A phenylalanine on a target helix lay at the heart of this site, with a leucine beside it and charged residues all around. The target was a glycosyl transferase family 1 domain-containing protein from an Acidobacteriota bacterium, and the binder was a nanobody. Every structure and every effect on binding here was computed, not measured.

Target sequence: MPSSFVSRPQVPRPRGAPFTLLWVGRMQPRKALPLALEVLAETKDLNARLLIAGEGEMRGGWENYAKRLNLGDKVEFLGQIPWNEMCRLYQSADALLFTSLRDSFGTQVLEAMGHSLPILTLDHQGVGTFVPSAAGIKVPVTSPRQTLAGLADGIRRLALFPKERRKMGQAALAYAQTQTWERRAERMSNLYAEVHAHSSSS

Starting nanobody: QVQLQESGGGLVQAGGSLRLSCAASGYTSSDLFVGWYRQAPGKEREFVAAISSSGGATYADSVKGRFTISRDNAKNTVYLQMNSLKPEDTAVYYCAAADITEIDSEYWGQGTQVTVSS

Predicted complex (target, then binder):
Amino acid sequence: MPSSFVSRPQVPRPRGAPFTLLWVGRMQPRKALPLALEVLAETKDLNARLLIAGEGEMRGGWENYAKRLNLGDKVEFLGQIPWNEMCRLYQSADALLFTSLRDSFGTQVLEAMGHSLPILTLDHQGVGTFVPSAAGIKVPVTSPRQTLAGLADGIRRLALFPKERRKMGQAALAYAQTQTWERRAERMSNLYAEVHAHSSSS
Amino acid sequence: QVQLQESGGGLVQAGGSLRLSCAASGYTSSDLFVGWYRQAPGKEREFVAAISSSGGATYADSVKGRFTISRDNAKNTVYLQMNSLKPEDTAVYYCAAADITEIDSEYWGQGTQVTVSS
């Protein structure tokens, strides 16, 4: 459930400011941060950077992989970010890059949408079903090379077309707001039905 | 400065085909990320298809399987082949392009009308 809902002001990007991608997650193999690093390497000609929030067993290996890809200052491993600072991190980014290979739902995805962030993700039955097409770019999972190229094209589409990017962010915010209220209402309705059913059976 | 000229729009019956062209000038088309967007009367402009400098293509769900985007770098031209057209495809179609290295660098054509009669 998103902790806050934030509209983004439509102001010009400061000269020289990078397009900022955000990755958030525990550093476990299925979260596939290496895919995000490879995508950034495919777009080195773009003034883009990747902020990485989270910790986990894979951090050391993934930092070494980023070095082998020669990503330099384009990548920043931020470590564990306190909850009260995550809102500012979401607000500082231009898009969320979600590379998990097997997740039905990601709280960071809903949180990012609550901060008007468009979502760039893989189009699989989990998170791909959850994210509306209006709120982001969902890349088909095909061959590894084609999937990587699709994510790179997604980064360029978001970075190069600011009107579309902002519209996706607005759609993301609108969706997140309806999900919170609908989920709460549905949960309470289901709990009531469950209590009533158990009372009837006793 | 990038200039984009769309062509190929017109009136066609449902089930028919059209091929839109977007000719780029002022830049080599291989340095551009190019997309097609459309806007129906009373609706907001929506994404249709895009092609990267490397030839990778992406499509909106509503047109996938019916539309094909392609690039001819020798002619600095991007095409949108539209098959199995439906009345819902009626819109002004815009070519949009951006330098692949420049954030917030979008350029837009004037648009071409596509009308699909039932």
């Amino acid at each position: 459930m998103p902790s806050s809902f934030v509209s983004r002001p439509q102001v010009p990007r400061p000269r020289g400011a990078p397009f900022t991608l955000l990755w958030v997650g525990r550093m476990q193999p299925r979260k596939a941060l290496p895919l995000a690093l490879e995508v950034l390497a495919e777009t080195k000609d773009l003034n883009a950077r990747l902020l990485i929030a989270g910790e986990g067993e894979m951090r050391g290996g993934w930092e070494n992989y980023a070095k082998r890809l020669n990503l330099g200052d384009k990548v920043e491993f931020l470590g564990q970010i306190p909850w009260n600072e995550m809102c500012r991190l979401y607000q500082s980014a231009d898009a969320l890059l979600f590379t998990s290979l097997r997740d039905s739902f990601g709280t960071q995805v809903l949180e990012a949408m609550g901060h008007s962030l468009p979502i760039l993700t893989l189009d699989h039955q989990g998170v791909g079903t959850f994210v509306p097409s209006a709120a982001g770019i969902k890349v088909p999972v095909t061959s590894p090379r084609q999937t990587l190229a699709g994510l790179a094209d997604g980064i360029r589409r978001l970075a190069l077309f600011p009107k579309e990017r902002r519209k996706m962010g607005q759609a993301a915010l609108a969706y997140a707001q309806t999900q919170t209220w609908e989920r709460r209402a549905e949960r309470m309705s289901n709990l009531y039905a469950e209590v009533h059913a158990h009372s009837s059976s006793s | 400065q990038v200039q984009l000229q769309e062509s190929g729009g017109g009136l066609v019956q449902a089930g028919g085909s059209l091929r839109l062209s977007c000719a780029a000038s002022g830049y080599t088309s291989s340095d551009l990320f190019v997309g097609w967007y459309r806007q129906a009367p009373g609706k907001e402009r929506e994404f249709v298809a895009a092609i990267s400098s490397s030839g990778g293509a992406t499509y909106a769900d509503s047109v996938k399987g019916r539309f094909t985007i392609s690039r001819d770098n020798a002619k600095n031209t991007v095409y949108l082949q539209m098959n199995s057209l439906k009345p819902e495809d009626t819109a002004v179609y815009y070519c949009a392009a951006a330098d692949i290295t420049e954030i917030d660098s979008e350029y837009w054509g004037q648009g071409t009308q596509v009308t699909v009669s039932s």

Numbered sequentially along each chain, that pair was Phe161 and Leu160. The nanobody's Phe33 and Ala98 rested against both, while Ala96 met Phe161. Its CDR3 loop, at positions 104 to 106, hydrogen-bonded backbone to backbone with the target's Ala159 and Leu160. Salt bridges joined binder Asp104 to target Arg13 and Arg165, and binder Glu44 to target Lys167. This design began as the running best, and all mutations were in the nanobody.

## Variant 1

So, Gly56→Tyr/Ile100→Trp/Thr101→Asn/Glu106→Asp versus the running best: the variant was predicted to bind far more weakly. Glu106 had lain along the target's Phe161, Pro162 and Lys163, hydrogen-bonding to the Lys163 backbone. A shorter aspartate might have fallen short, or the new aromatics might have been too bulky. With no reliable bound structure, the cause stayed open.

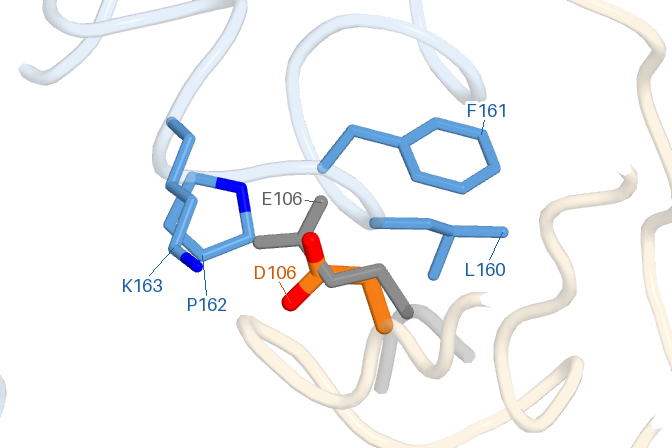
Glu106→Asp near target Leu160 to Lys163, with the old side chain in gray, the new one in orange and target residues in blue. Dashes in these pictures mark polar contacts in a single prediction; a bond that most other predictions lack is treated as absent in the text.

## Variant 2

The Ile103→Met variant showed sharply reduced predicted binding. Ile103 had nestled among the target's Arg13, Pro18, Phe19, Asn47 and Ala159, and with methionine the nanobody could no longer be placed with confidence. Both residues are hydrophobic, so shape probably mattered: methionine is longer, unbranched and more flexible.

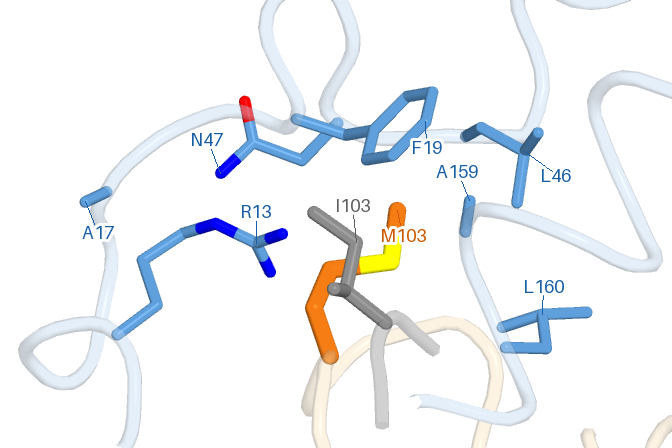
Ile103→Met among target Arg13, Phe19, Leu46, Asn47 and Ala159.

## Variant 3

Ala96→Tyr/Thr101→Tyr/Ile103→Tyr/Ser105→Trp was evaluated next, and the computed call was strongly unfavorable. Ala96 had touched target Phe161, and Ser105 had paired with the backbone of target Leu160. No trustworthy complex emerged. Large rings may have crowded these close approaches, though no single mutation could be blamed.

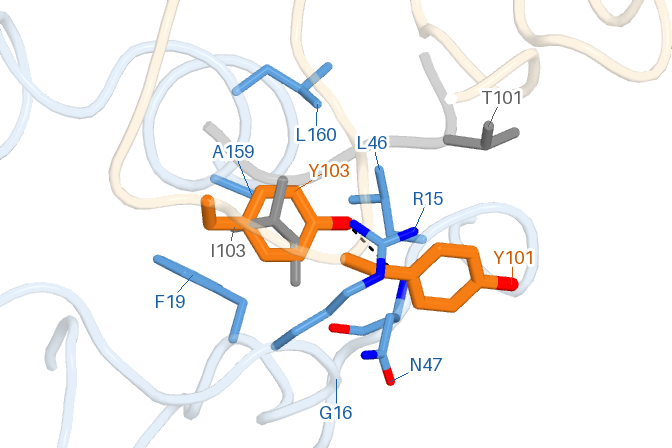
Ile103→Tyr and Thr101→Tyr near target Arg15, Phe19, Leu46 and Asn47.

## Variant 4

In silico, Phe33→Ile/Ala96→Ile/Ile100→Met/Asp104→Gly was expected to lower affinity greatly. It removed both the ring that had covered the target helix from Asp153 to Phe161 and the carboxylate that had paired with target Arg13 and Arg165. Either loss could have been costly, but the new binding mode was too uncertain to read. The starting design remained the running best.

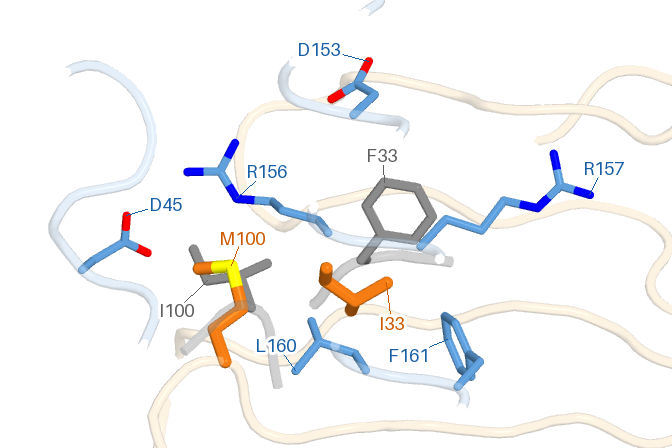
Phe33→Ile and Ile100→Met beside target Asp153, Arg156, Arg157, Leu160 and Phe161.

## Variant 5

Now, Gly56→Ser/Asp99→Ile versus the running best: the variant was predicted to bind more tightly. Gly56, in CDR2, had only grazed the target's Asp153, whereas serine hydrogen-bonded to it, and a hydroxyl is a natural donor to a carboxylate. Position 99 just brushed target Leu160 before and after. The new bond was the visible explanation, although losing the charge at 99 might also have helped. Both mutations were carried forward.

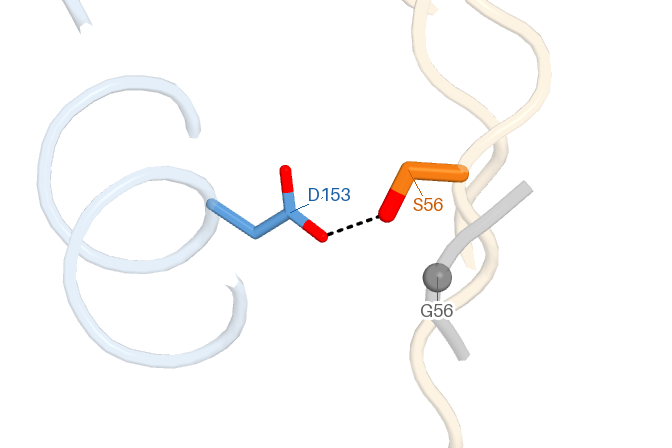
Gly56→Ser next to target Asp153.

## Variant 6

The Ile100→Leu variant showed reduced binding in the prediction and was dropped. In the running best, Ile100 only skimmed the target's Asp45, Leu46 and Leu160, and leucine did the same. The contacts did not explain the loss.

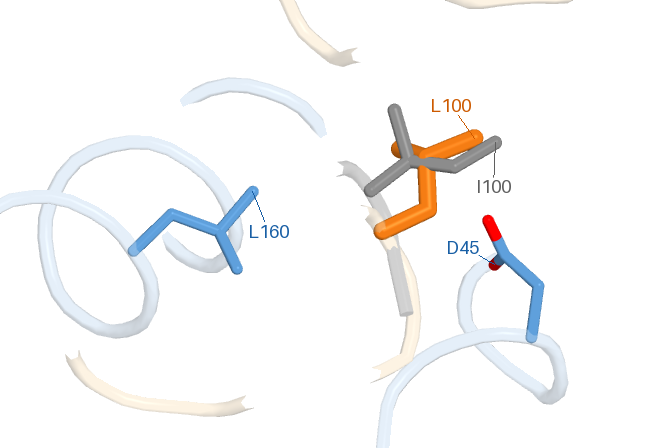
Ile100→Leu near target Asp45 and Leu160.

## Variant 7

For Phe33→Tyr/Ser56→Glu/Ala98→Ser/Glu102→Pro, the predicted effect on binding was very unfavorable. No dependable docking arrangement remained, so we could only reason from the old one. Phe33 and Ala98 had faced the target's nonpolar Leu160 and Phe161, where added hydroxyls might have lacked partners. Glutamate at 56 might have repelled target Asp153, and proline could have bent CDR3.

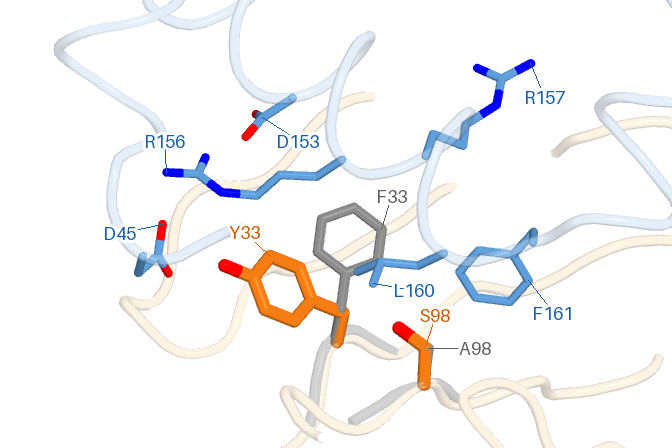
Phe33→Tyr and Ala98→Ser, overlaid on the earlier design's pose, with target Arg156, Arg157, Leu160 and Phe161.

## Variant 8

In silico, Glu106→Gln was expected to lower affinity. Glutamine still lay against the target's Phe161, Pro162 and Lys163, and its backbone bonded to target Leu160. However, the hydrogen bond to the Lys163 backbone disappeared, as did binder Ile103's contact with target Leu46. A carboxylate is a stronger hydrogen-bond acceptor than an amide, which plausibly favored glutamate, and Glu106 stayed.

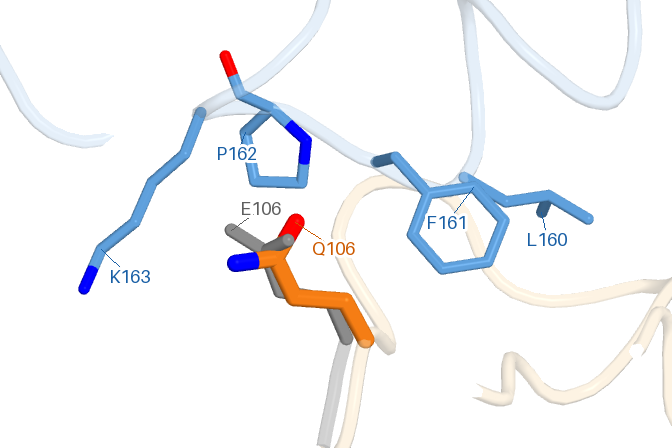
Glu106→Gln alongside target Leu160, Phe161, Pro162 and Lys163.

## Variant 9

So, Ile103→Phe against the running best: modelled binding was much weaker. The ring kept contact with the target's Arg13, Phe19 and Asn47, exchanging Leu46 for Pro18 and Leu160. Next door, binder Asp104 lost its backbone hydrogen bond with target Ala159. Making room for the ring apparently disturbed the loop's backbone pairing.

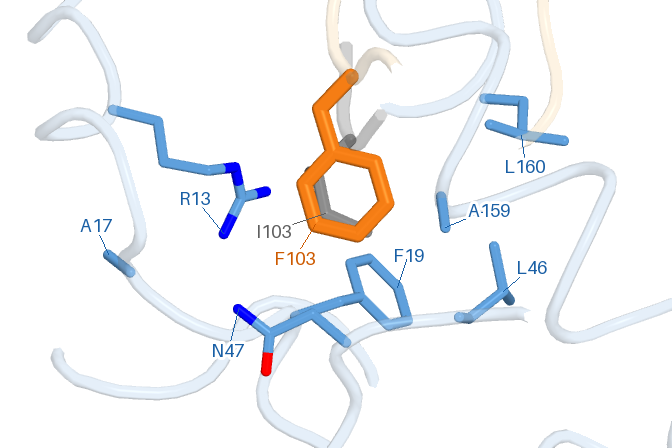
Ile103→Phe among target Arg13, Phe19, Asn47, Ala159 and Leu160.

## Variant 10

The Ile100→Thr variant showed improved predicted binding and became the running best. Where isoleucine had made only glancing contacts, threonine's backbone hydrogen-bonded to the target's Arg156, although binder Ile103 slipped away from target Leu46. Isoleucine had made that same bond in the starting design, so the smaller, polar residue may simply have helped the loop settle there.

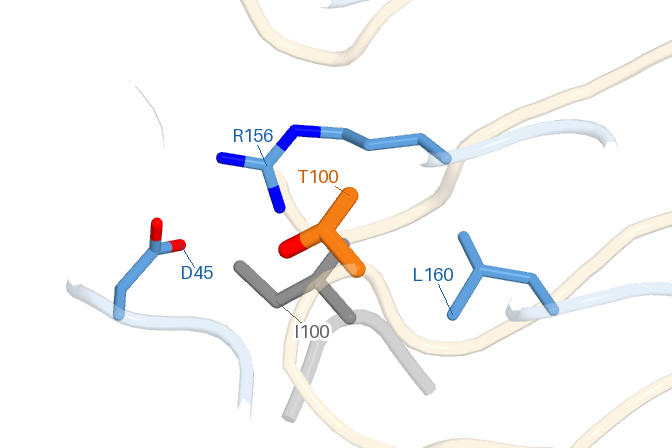
Ile100→Thr with target Asp45, Arg156 and Leu160.

## Variant 11

Phe33→Ala/Glu102→Arg/Ser105→Val/Glu106→Gln was evaluated, and the computed verdict was heavily unfavorable. The nanobody had no convincing position on the target. Alanine could hardly have replaced Phe33's broad coverage of the target helix, and Glu106→Gln had already fared worse alone, but the mutations' shares could not be separated.

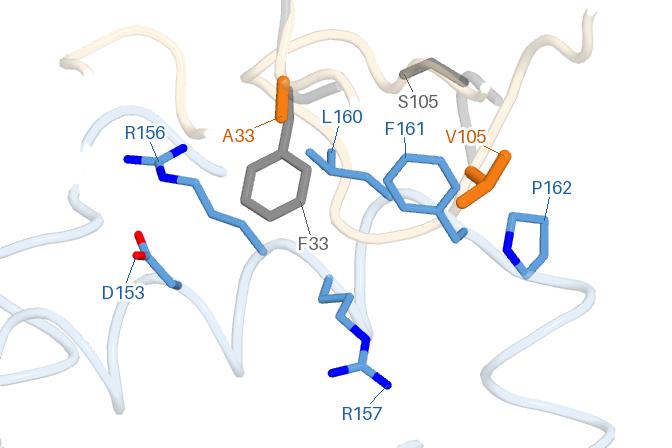
Phe33→Ala and Ser105→Val, superimposed on the earlier design's pose, near target Arg156, Arg157, Leu160 and Phe161.

## Variant 12

In silico, Ser56→Tyr/Ile103→Tyr was expected to cut affinity steeply. Ser56 had bonded to target Asp153, and Ile103 had sat against target Phe19 and its neighbors. Where the tyrosines went was uncertain. Excess bulk at 103 fitted the methionine and phenylalanine results, though position 56 might have contributed.

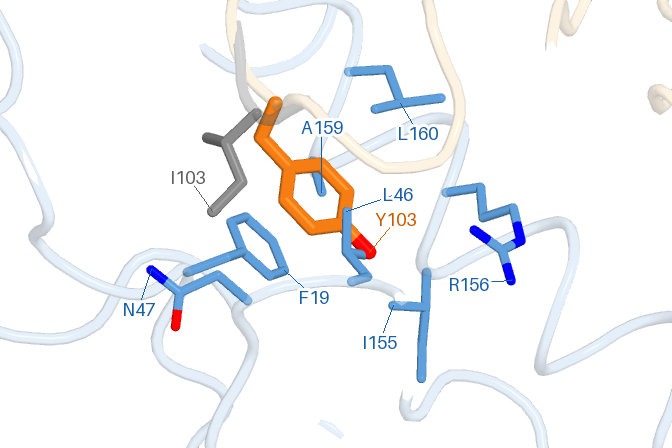
Ile103→Tyr, laid over the earlier design's pose, among target Phe19, Leu46, Asn47 and Ala159.

## Variant 13

Next, Asp31→Arg/Ser52→Thr/Thr100→Val/Ile103→Val versus the running best: predicted binding was weaker. Arg31 found no lasting partner, Thr52 leaned on target Asp153, and Val100 kept the backbone bond to target Arg156. Val103 stayed beside target Phe19, but Glu106 lost its bond to the backbone of target Lys163. That loss, or the missing hydroxyl at 100, could have mattered. None of these mutations was kept.

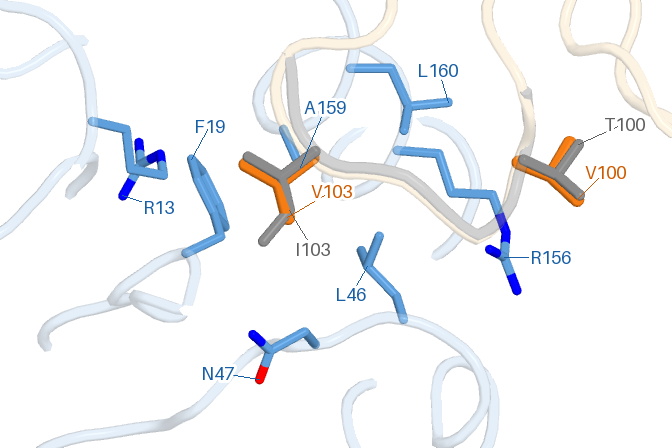
Ile103→Val and Thr100→Val with target Arg13, Phe19, Leu46, Asn47 and Arg156.

## Variant 14

Ile103→Val alone showed essentially unchanged predicted binding, so the running best stood. Valine retained the target's Arg13, Phe19 and Asn47 and traded Pro18 for Leu46. This patch seemed to accept either compact, beta-branched residue, suggesting that the previous variant's decline involved its other mutations.

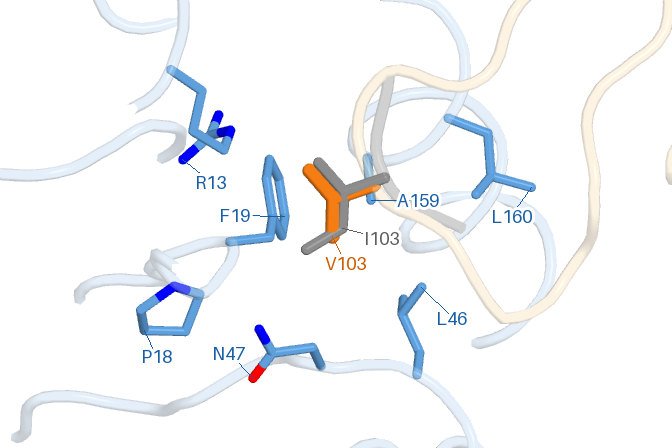
Ile103→Val among target Arg13, Pro18, Phe19, Leu46 and Asn47.

## Variant 15

Ser29→Thr/Ser54→Lys/Thr101→Tyr/Ile103→Val was evaluated, and the predicted effect on binding was favorable, so the set was kept. Positions 29 and 54 had no persistent target contact before or after. Tyr101 rested on target Asp45, as threonine had, and Val103 repeated the contacts it had made alone. Binder Thr100 gained a side-chain hydrogen bond to target Arg156. A subtle shift of the loop may have helped, but no individual mutation could take the credit.

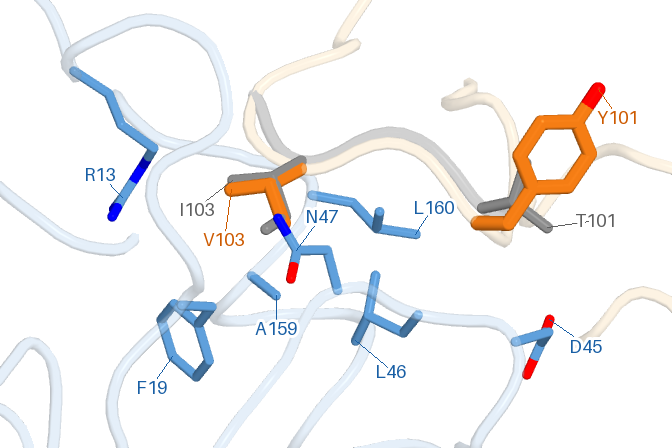
Ile103→Val and Thr101→Tyr with target Arg13, Phe19, Asp45, Leu46 and Asn47.

## What the predictions favored

That variant was the overall best, predicted to bind far better than the start, with a confidently modelled interface. It carried Ser29→Thr/Ser54→Lys/Gly56→Ser/Asp99→Ile/Ile100→Thr/Thr101→Tyr/Ile103→Val.

Final nanobody: QVQLQESGGGLVQAGGSLRLSCAASGYTTSDLFVGWYRQAPGKEREFVAAISSKGSATYADSVKGRFTISRDNAKNTVYLQMNSLKPEDTAVYYCAAAITYEVDSEYWGQGTQVTVSS

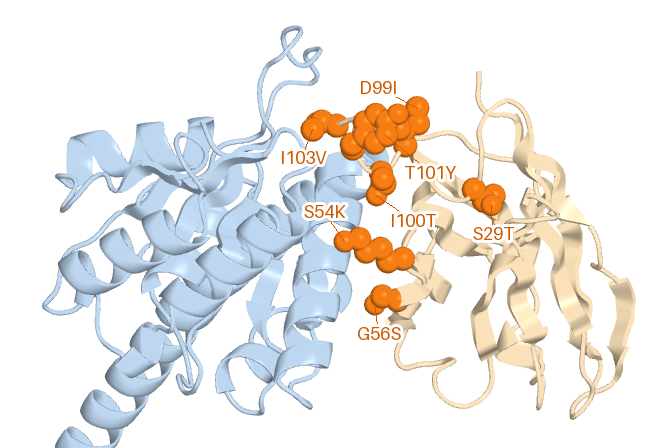
The whole final complex, with the target in pale blue, the nanobody in pale orange and side chains that differ from the start as orange spheres.

So what did this target want? The predictions favored keeping the nanobody's core: Phe33 and small alanines at 96 and 98 over target Leu160 and Phe161, undisturbed backbone pairing from 104 to 106, and Asp104 facing target Arg13 and Arg165. Those side chains were only changed in combination, so the case for them rested largely on their contacts. Single mutations spoke more directly, favoring glutamate over glutamine at binder position 106, threonine at 100, and isoleucine or valine at 103. Serine at 56, opposite target Asp153, also accompanied a gain.

The changes to avoid, by these predictions, were long or aromatic side chains at 103, leucine at 100, and several core substitutions at once. The favored binder kept a snug hydrophobic center and offered small hydroxyl-bearing side chains to the charged residues around it.